Biochemist: Our target is the small ribosomal subunit protein bS20 from bacteria, with this sequence: MPNTKSAKKRARQAEKRRIRNRSIRSYTKTMVKKVIKGVDEGIPREELEARIRDAVKAIDKAVSKGVYHRNEGARRKSRLMAYVNKHYKPGEEAA
The binder is a 79-residue minibinder, and its starting sequence is: SRRRAEDMSADELRRAVRRVFADPEDGRYFRERLGDSAEEMLEAIDPEDDTRTILGIIYLNADDDDDYREFLDAVRRRV

Here is the predicted structure of the unmutated complex.
């Protein structure tokens, strides 16, 4: 019979990782979504760049904590910048 | 003749995305192609998100522009 004490320990550790990983994923999604909305709303470049820095930092933290594989983090950052480059209207163009 | 995705309401778009993943063939195909990003996409779309935000979420969870267009083609067929 498997050792139930060992199985209980593994279940507790898996639950802790699941909760932490969900929190990191949720924060990262929030930060990325702020960039998307800022691009769509045409916010000032300085504010958009601050949101991009926050999103990149969140993605990098998710990779560092093992929530995302390194390749996934790189892909998400690349796709984020592609979105910005494709859709953001520079403020100087309106002036 | 077919509506563009950006002309869909947010509710229509959200429902169409769910229908793509609920379809036995398309759902299996796109979960395989997108991997973990399929669940990321579904979890990222909130009820209050507008159409452009949902399209941005889809864009970010596709590996490249070809996968993005292929997924949107499937979405448009589920309107």
Structures and outcomes alike are computed here, and no experiment has yet tested any of them. First, E40Y and L60Y together. Glu40, on the binder's third helix, forms a salt bridge with the target's Arg25. Leu60, on the fourth helix, packs against Ile36, Arg79 and Leu80 of the target, and its backbone hydrogen-bonds to Arg75. What's the predicted verdict on the pair?

Structural biologist: Unfavourable, with much weaker predicted binding, so the starting design remains the parent sequence. The model can't place this design reliably, so there are no new contacts to read. One substitution removes a negative charge facing an arginine and the other puts a bulkier ring in a greasy spot. Either could plausibly hurt, and the pair can't say which does.

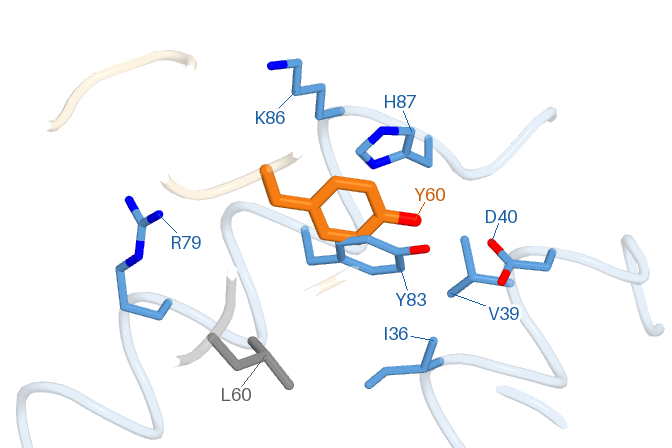
Close-up of L60Y laid onto the earlier design's pose, with the old side chain in gray, the new one in orange and target residues, including Ile36, Arg79 and Tyr83, in blue. Each close-up shows one of several predicted models, with close polar atoms joined by dashes; the text counts only contacts that most of the models share.

Biochemist: Next is Y59F alone, also on the fourth helix. Tyr59 packs on the target's Arg79, Ala82 and Tyr83, while its backbone hydrogen-bonds to Arg79. If you can, please tell me: with the Y59F variant, is the binder predicted to become less sticky toward the target?

Structural biologist: No, it is predicted to become stickier, so Phe59 joins the parent sequence. The ring keeps all those contacts and adds packing on Lys86. Nearby, Thr53 now packs on Lys37, although the backbone hydrogen bonds from Leu60 and Ala62 to Arg75 disappear. The tyrosine's hydroxyl had no listed hydrogen bond, so a likely reason is that a purely nonpolar ring suits this surface better.

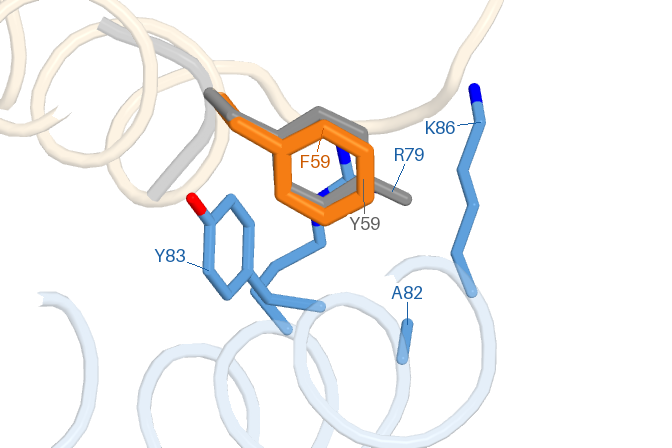
Close-up of Y59F beside the target's Arg79, Ala82, Tyr83 and Lys86.

Biochemist: Now R52Q with F59P, both on the fourth helix. Arg52 packs on the target's Asp40, and Phe59 has the contacts you just described. I'm curious whether this pair is predicted to leave the target bound more firmly than the parent sequence does.

Structural biologist: No, far less firmly, by prediction, and the parent sequence stands. Again the model gives no dependable pose. Proline tends to disrupt helices and also removes the aromatic ring, so it is a reasonable suspect. But R52Q gives up a positive charge near Asp40 at the same time, and the two effects can't be separated.

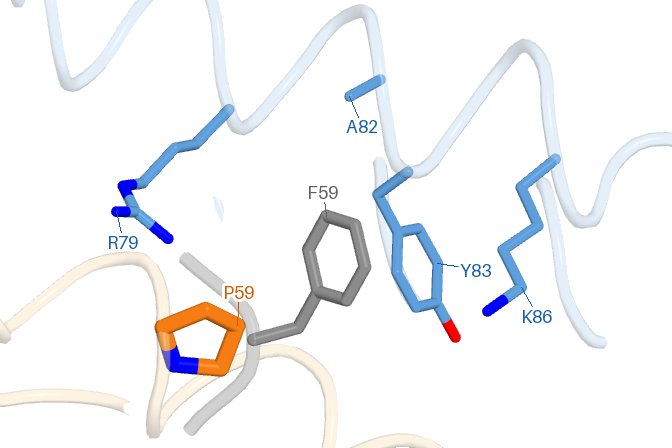
Close-up of F59P, with the target's Arg79, Ala82, Tyr83 and Lys86 drawn.

Biochemist: D49S and T53R come next. Asp49, in the loop before the fourth helix, forms a salt bridge with the target's Lys33. Thr53, on that helix, packs on Lys33 and Lys37. What's the predicted verdict?

Structural biologist: Unfavourable, with much weaker predicted binding, so neither substitution is kept. The pose is too uncertain to show what replaces the old contacts. The charge argument is simple, though: one substitution removes a negative charge beside a lysine, and the other adds a positive charge near two of them. Both changes probably work against a basic surface, but their shares are unknown.

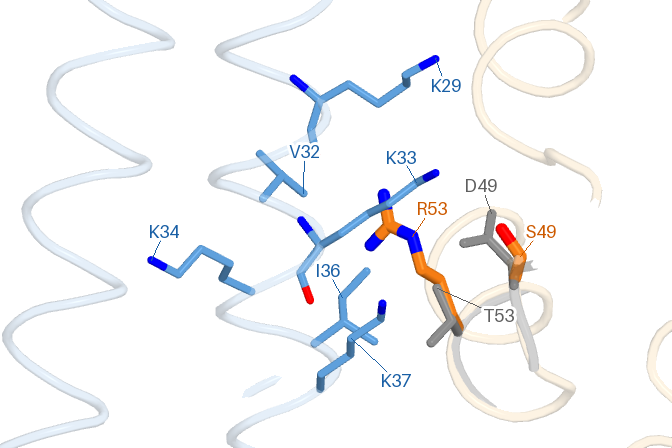
Close-up of D49S and T53R laid onto the earlier design's pose, near the target's Lys33, Ile36 and Lys37.

Biochemist: If this surface is so basic, an acid at position 59 might be interesting. The design is F59E with D64Y. Phe59 packs on Arg79, Ala82, Tyr83 and Lys86, while Asp64, in the following loop, only grazes Arg79. Is the binder predicted to become less sticky?

Structural biologist: Yes, less sticky, by a plain margin in the prediction, and Phe59 and Asp64 stay. Glu59 does gain a salt bridge with Lys86 and a hydrogen bond to His87, and its backbone still bonds to Arg79. However, it packs only on Tyr83, and Tyr64 finds no steady partner on the target. The likely lesson is that the new charge pairing doesn't repay the lost ring packing, though D64Y may contribute.

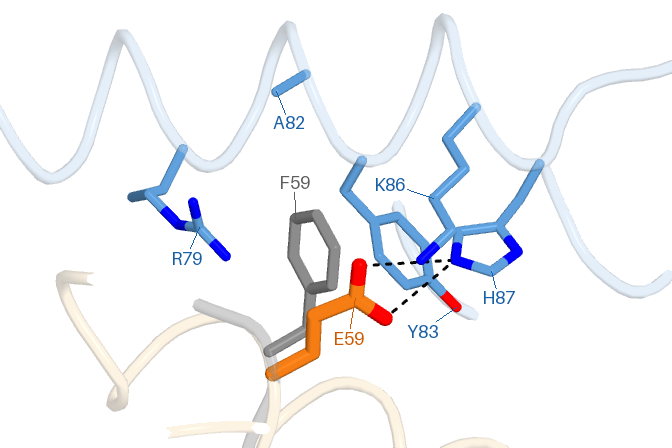
Close-up of F59E, with the target's Arg79, Tyr83, Lys86 and His87 among the residues drawn.

Biochemist: Then consider E40D with F59Y, which brings the tyrosine back. In the parent sequence, Glu40 pairs with Arg25 and packs on the target's Tyr68 and Arg76. I'd appreciate your insight: is the target predicted to be bound more firmly?

Structural biologist: No, less firmly, according to the prediction, so the parent sequence is unchanged. That comes despite a richer set of polar contacts. Asp40 forms salt bridges with Arg25, Lys29 and Arg76, and Tyr59 now hydrogen-bonds to Arg79. What goes missing is packing: position 40 leaves Tyr68, and position 59 leaves Lys86. The loss agrees with the gain from Y59F, but the shorter acid at 40 could share the blame.

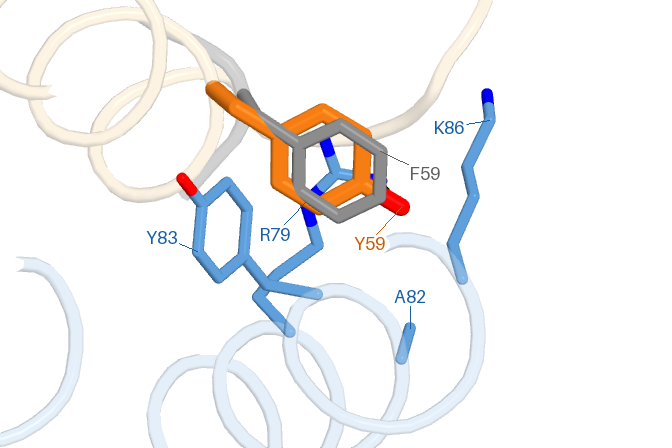
Close-up of F59Y beside the target's Arg79, Ala82, Tyr83 and Lys86.

Biochemist: Next, E43Q and I57A. Glu43, on the third helix, reaches Lys29 through a backbone hydrogen bond. Ile57, on the fourth, lies at the edge of contact with the target's Lys33 and Ile36. What's the predicted verdict?

Structural biologist: Unfavourable, with far weaker predicted binding; both original residues remain. Gln43 keeps the backbone bond to Lys29. Ala57 still grazes Ile36 but no longer reaches Lys33, and Glu40 stops packing on Arg76. Those are small changes for such a large drop. Lost nonpolar bulk at 57 is one possible cause, but this pair alone can't establish it.

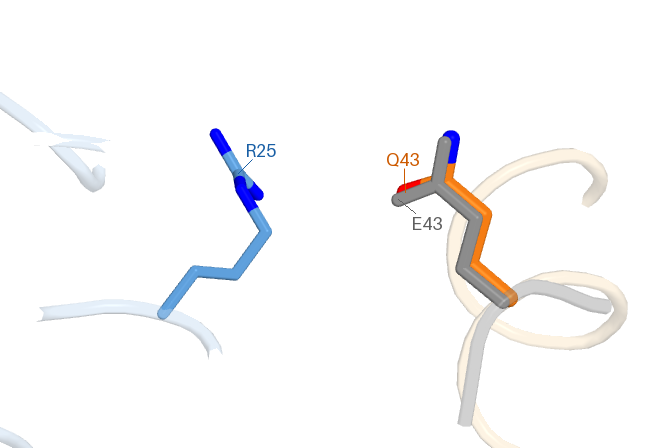
Close-up of E43Q, with the target's Arg25 drawn.

Biochemist: A62Q is a single substitution in the loop after the fourth helix. Ala62 contacts the target through a backbone hydrogen bond to Arg79. With Gln62, is the binder predicted to become less sticky?

Structural biologist: No, about equally sticky, by prediction, so there is no reason to replace Ala62. The backbone bond to Arg79 survives, and the longer side chain adds no listed contact. Since the backbone makes the contact, a larger neutral side chain is probably just tolerated here.

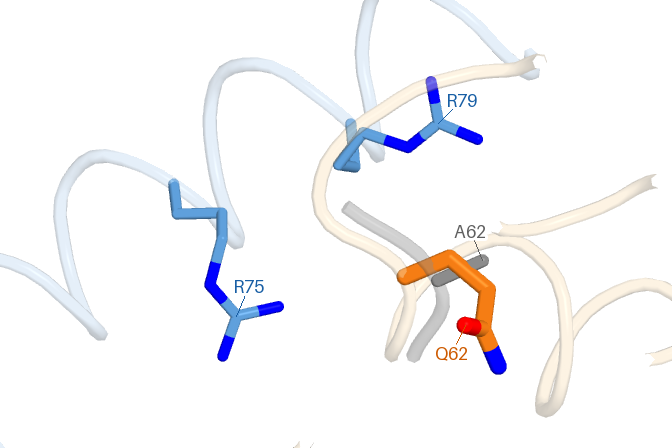
Close-up of A62Q near the target's Arg75 and Arg79.

Biochemist: Back to position 57 with I57V alone. Ile57 has only those marginal contacts with Lys33 and Ile36. Is this design predicted to hold the target more firmly than the parent sequence?

Structural biologist: No, just about as firmly in the prediction, and Ile57 stays. Val57 grazes the same two target residues. It is only slightly smaller and still branched and nonpolar, which probably explains why so little changes.

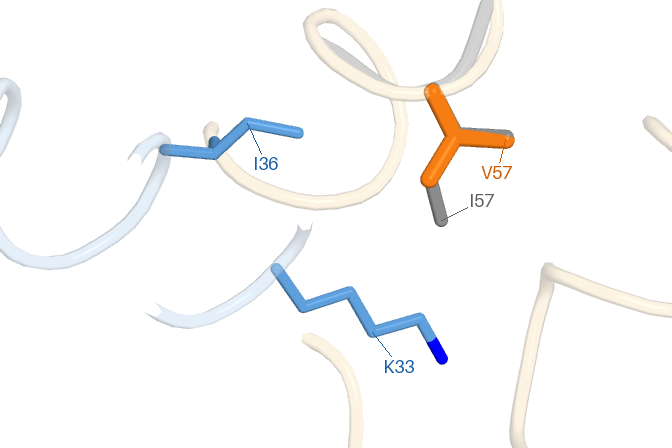
Close-up of I57V beside the target's Lys33 and Ile36.

Biochemist: And E43M, also alone? It swaps an acid for a nonpolar side chain at a position whose listed contact is the backbone hydrogen bond to Lys29.

Structural biologist: Neutral: predicted binding is essentially unchanged, and Glu43 is retained. Met43 merely brushes Lys29, and the backbone bond is no longer listed. Neither that bond nor the negative charge at 43 seems to matter much to the prediction. That also makes the loss of charge in E43Q a less likely explanation for the earlier pair's collapse.

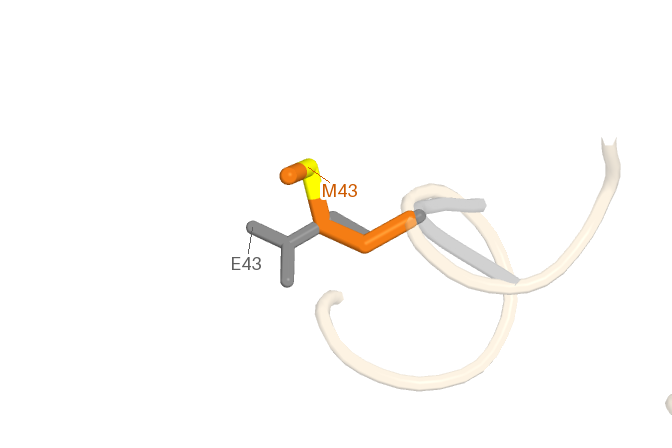
Close-up of E43M, where no target residue lies close enough to be drawn.

Biochemist: Now a charge reversal on the third helix, E40K. Glu40 has its salt bridge with Arg25 and its packing on Tyr68 and Arg76. What's the predicted verdict?

Structural biologist: Unfavourable, with plainly weaker predicted binding, so Glu40 stays in the parent sequence. Lys40 loses all three partners and packs on the target's Glu72 instead. The probable reason is charge: a positive side chain is poorly matched to a spot near Arg25 and Arg76, and contact with one acid doesn't make up for it.

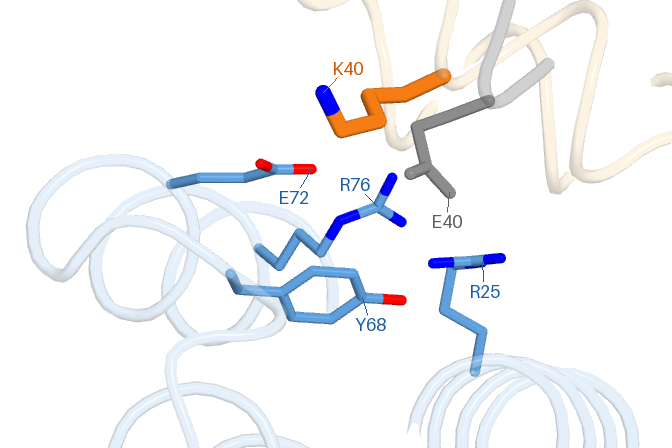
Close-up of E40K, with the target's Arg25, Tyr68, Glu72 and Arg76 drawn.

Biochemist: F59M keeps position 59 nonpolar but gives up the aromatic ring, which packs on Arg79, Ala82, Tyr83 and Lys86. Is the binder predicted to become less sticky with this one substitution?

Structural biologist: Yes, much less sticky, by prediction, and Phe59 is kept. Met59 preserves the backbone bond to Arg79 and packs on Ala82 and Tyr83, but it loses the packing on Arg79 and Lys86. Being nonpolar is evidently not enough. A flat aromatic ring probably covers those two long basic side chains better than a flexible thioether does.

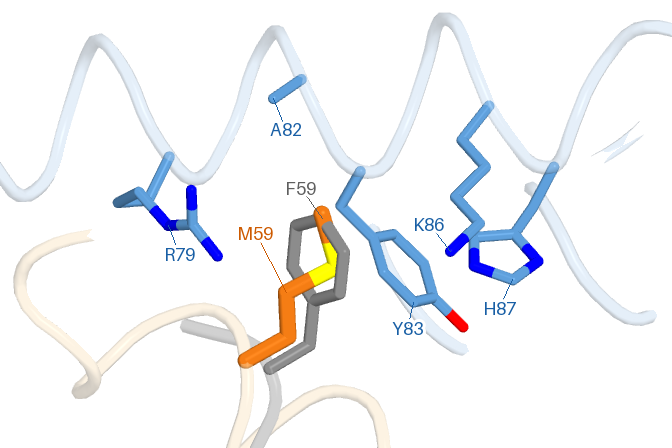
Close-up of F59M, with the target's Arg79, Ala82, Tyr83 and Lys86 among the residues drawn.

Biochemist: The next design pairs D46H with F59K. Asp46, in the loop between the third and fourth helices, forms salt bridges with the target's Lys29 and Lys33. Could this pair be predicted to bind more firmly?

Structural biologist: No, far less firmly, by prediction, and the parent sequence carries on unchanged. No trustworthy pose emerges. Asp46 loses the charge that pairs with two lysines, while Lys59 replaces the ring with a positive charge close to Arg79 and Lys86. Both are likely mismatches, though their separate costs remain unknown.

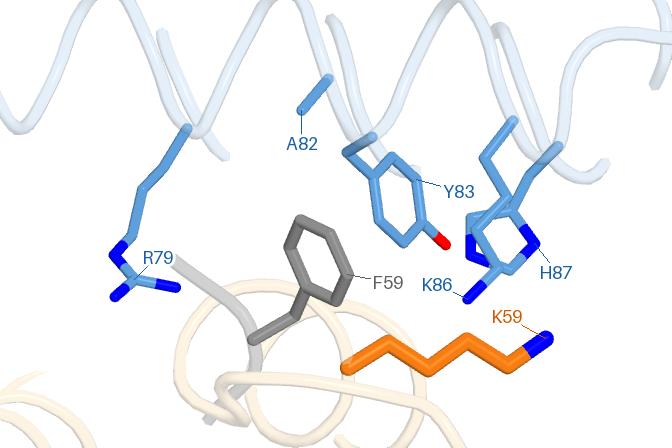
Close-up of F59K, with the target's Arg79, Tyr83 and Lys86 among the residues drawn.

Biochemist: D49E with D64Q is gentler on paper. Asp49 keeps its charge but gains length, and Asp64 only skims Arg79. What's the predicted verdict?

Structural biologist: Unfavourable, with much weaker predicted binding, so both aspartates stay. The local contacts don't explain it. Glu49 packs on Lys33 and forms salt bridges with both Lys33 and Lys37, while Gln64 still skims Arg79. Elsewhere, Glu43 loses its backbone bond to Lys29, and Asn61 its hydrogen bond to Arg76. More salt bridges clearly don't guarantee a better prediction.

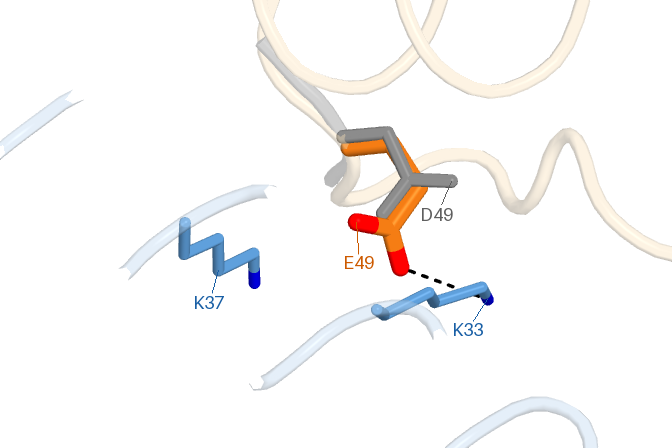
Close-up of D49E beside the target's Lys33 and Lys37.

Biochemist: Then A62E, a single substitution that places an acid close to arginines. Ala62 has its backbone hydrogen bond to Arg79. Does the binder become less sticky, by prediction?

Structural biologist: Yes, far less sticky in the prediction, so Ala62 remains. The backbone bond moves from Arg79 to Arg75, the new side chain makes no listed salt bridge, and Glu40 loses its packing on Arg76. Glutamine is similar in size and was tolerated, so the added charge is the likelier problem, but the contacts don't show why.

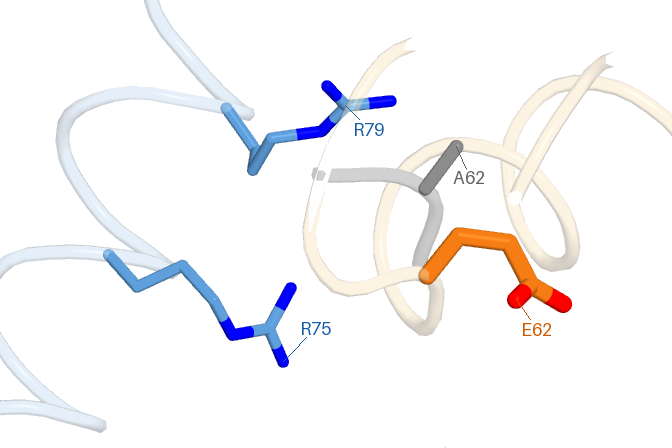
Close-up of A62E near the target's Arg75 and Arg79.

Biochemist: Now L60I with D64S. Leu60 packs on Ile36, Arg79 and Leu80, and Asp64 makes only slight contact with Arg79. Is the pair predicted to bind more firmly than the parent sequence?

Structural biologist: Yes, more firmly, by prediction, so both substitutions are carried forward. Ile60 packs on the same three target residues, Ser64 still just touches Arg79, and Ile57 now packs on Lys33. Isoleucine keeps the nonpolar character that position 60 seems to need, but the gain can't be assigned to either substitution.

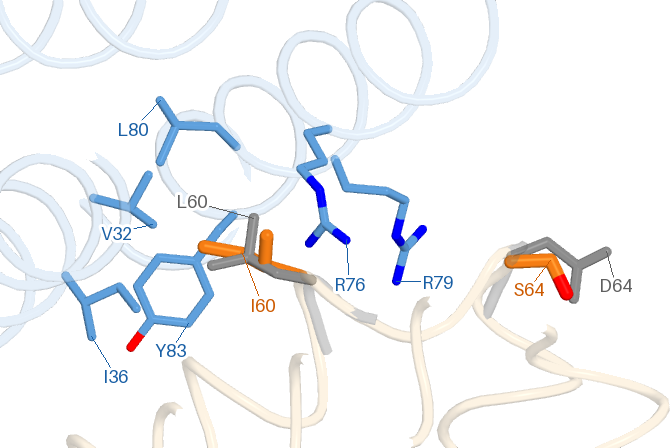
Close-up of L60I and D64S, with the target's Ile36, Arg79 and Leu80 among the residues drawn.

Biochemist: So which design finishes as the overall best?

Structural biologist: That last one, carrying Y59F, L60I and D64S. It is predicted to bind far better than the starting design, and its modelled interface is confident. Its sequence is: SRRRAEDMSADELRRAVRRVFADPEDGRYFRERLGDSAEEMLEAIDPEDDTRTILGIIFINADSDDDYREFLDAVRRRV

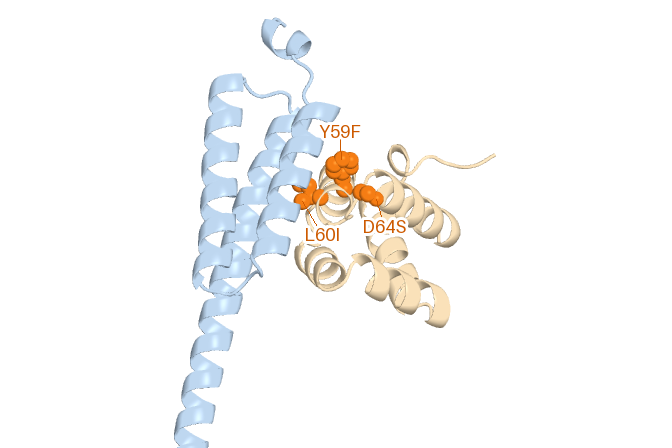
The whole final complex, with the target in pale blue, the binder in pale orange and the side chains that differ from the start as orange spheres.

Biochemist: What, then, does this target want from a binder?

Structural biologist: The predictions favor a nonpolar patch framed by acids. Position 59 is the clearest case: phenylalanine, packed on Arg79, Ala82, Tyr83 and Lys86. Methionine alone fares far worse, and the designs with tyrosine, glutamate, lysine or proline there also lose ground, though each carries a second change. Position 60 favors leucine or isoleucine against Ile36, Arg79 and Leu80. Position 57 accepts isoleucine or valine; alanine remains doubtful because it was tested only in a pair.

Around that patch, the target's lysines and arginines favor acids at particular places. Keep Glu40, since lysine there is predicted to weaken binding. Asp46 and Asp49 face Lys29 and Lys33, and the paired designs that altered either did badly. Asp63 and Asp65, which pair with Arg75 and Arg79, were never varied, so they are sensible to keep but unproven. The same goes for Asn61, which hydrogen-bonds to Arg76.

Avoid adding positive charge against this basic surface, but don't scatter acids over it either: Glu62 is predicted to hurt badly, whereas alanine and glutamine do equally well. Position 43 tolerates methionine. Serine at 64 belongs to the best design, though its own contribution is unresolved. Finally, the binder's Asp36 sits close to the target's Glu72, a like-charge contact that no design has tested.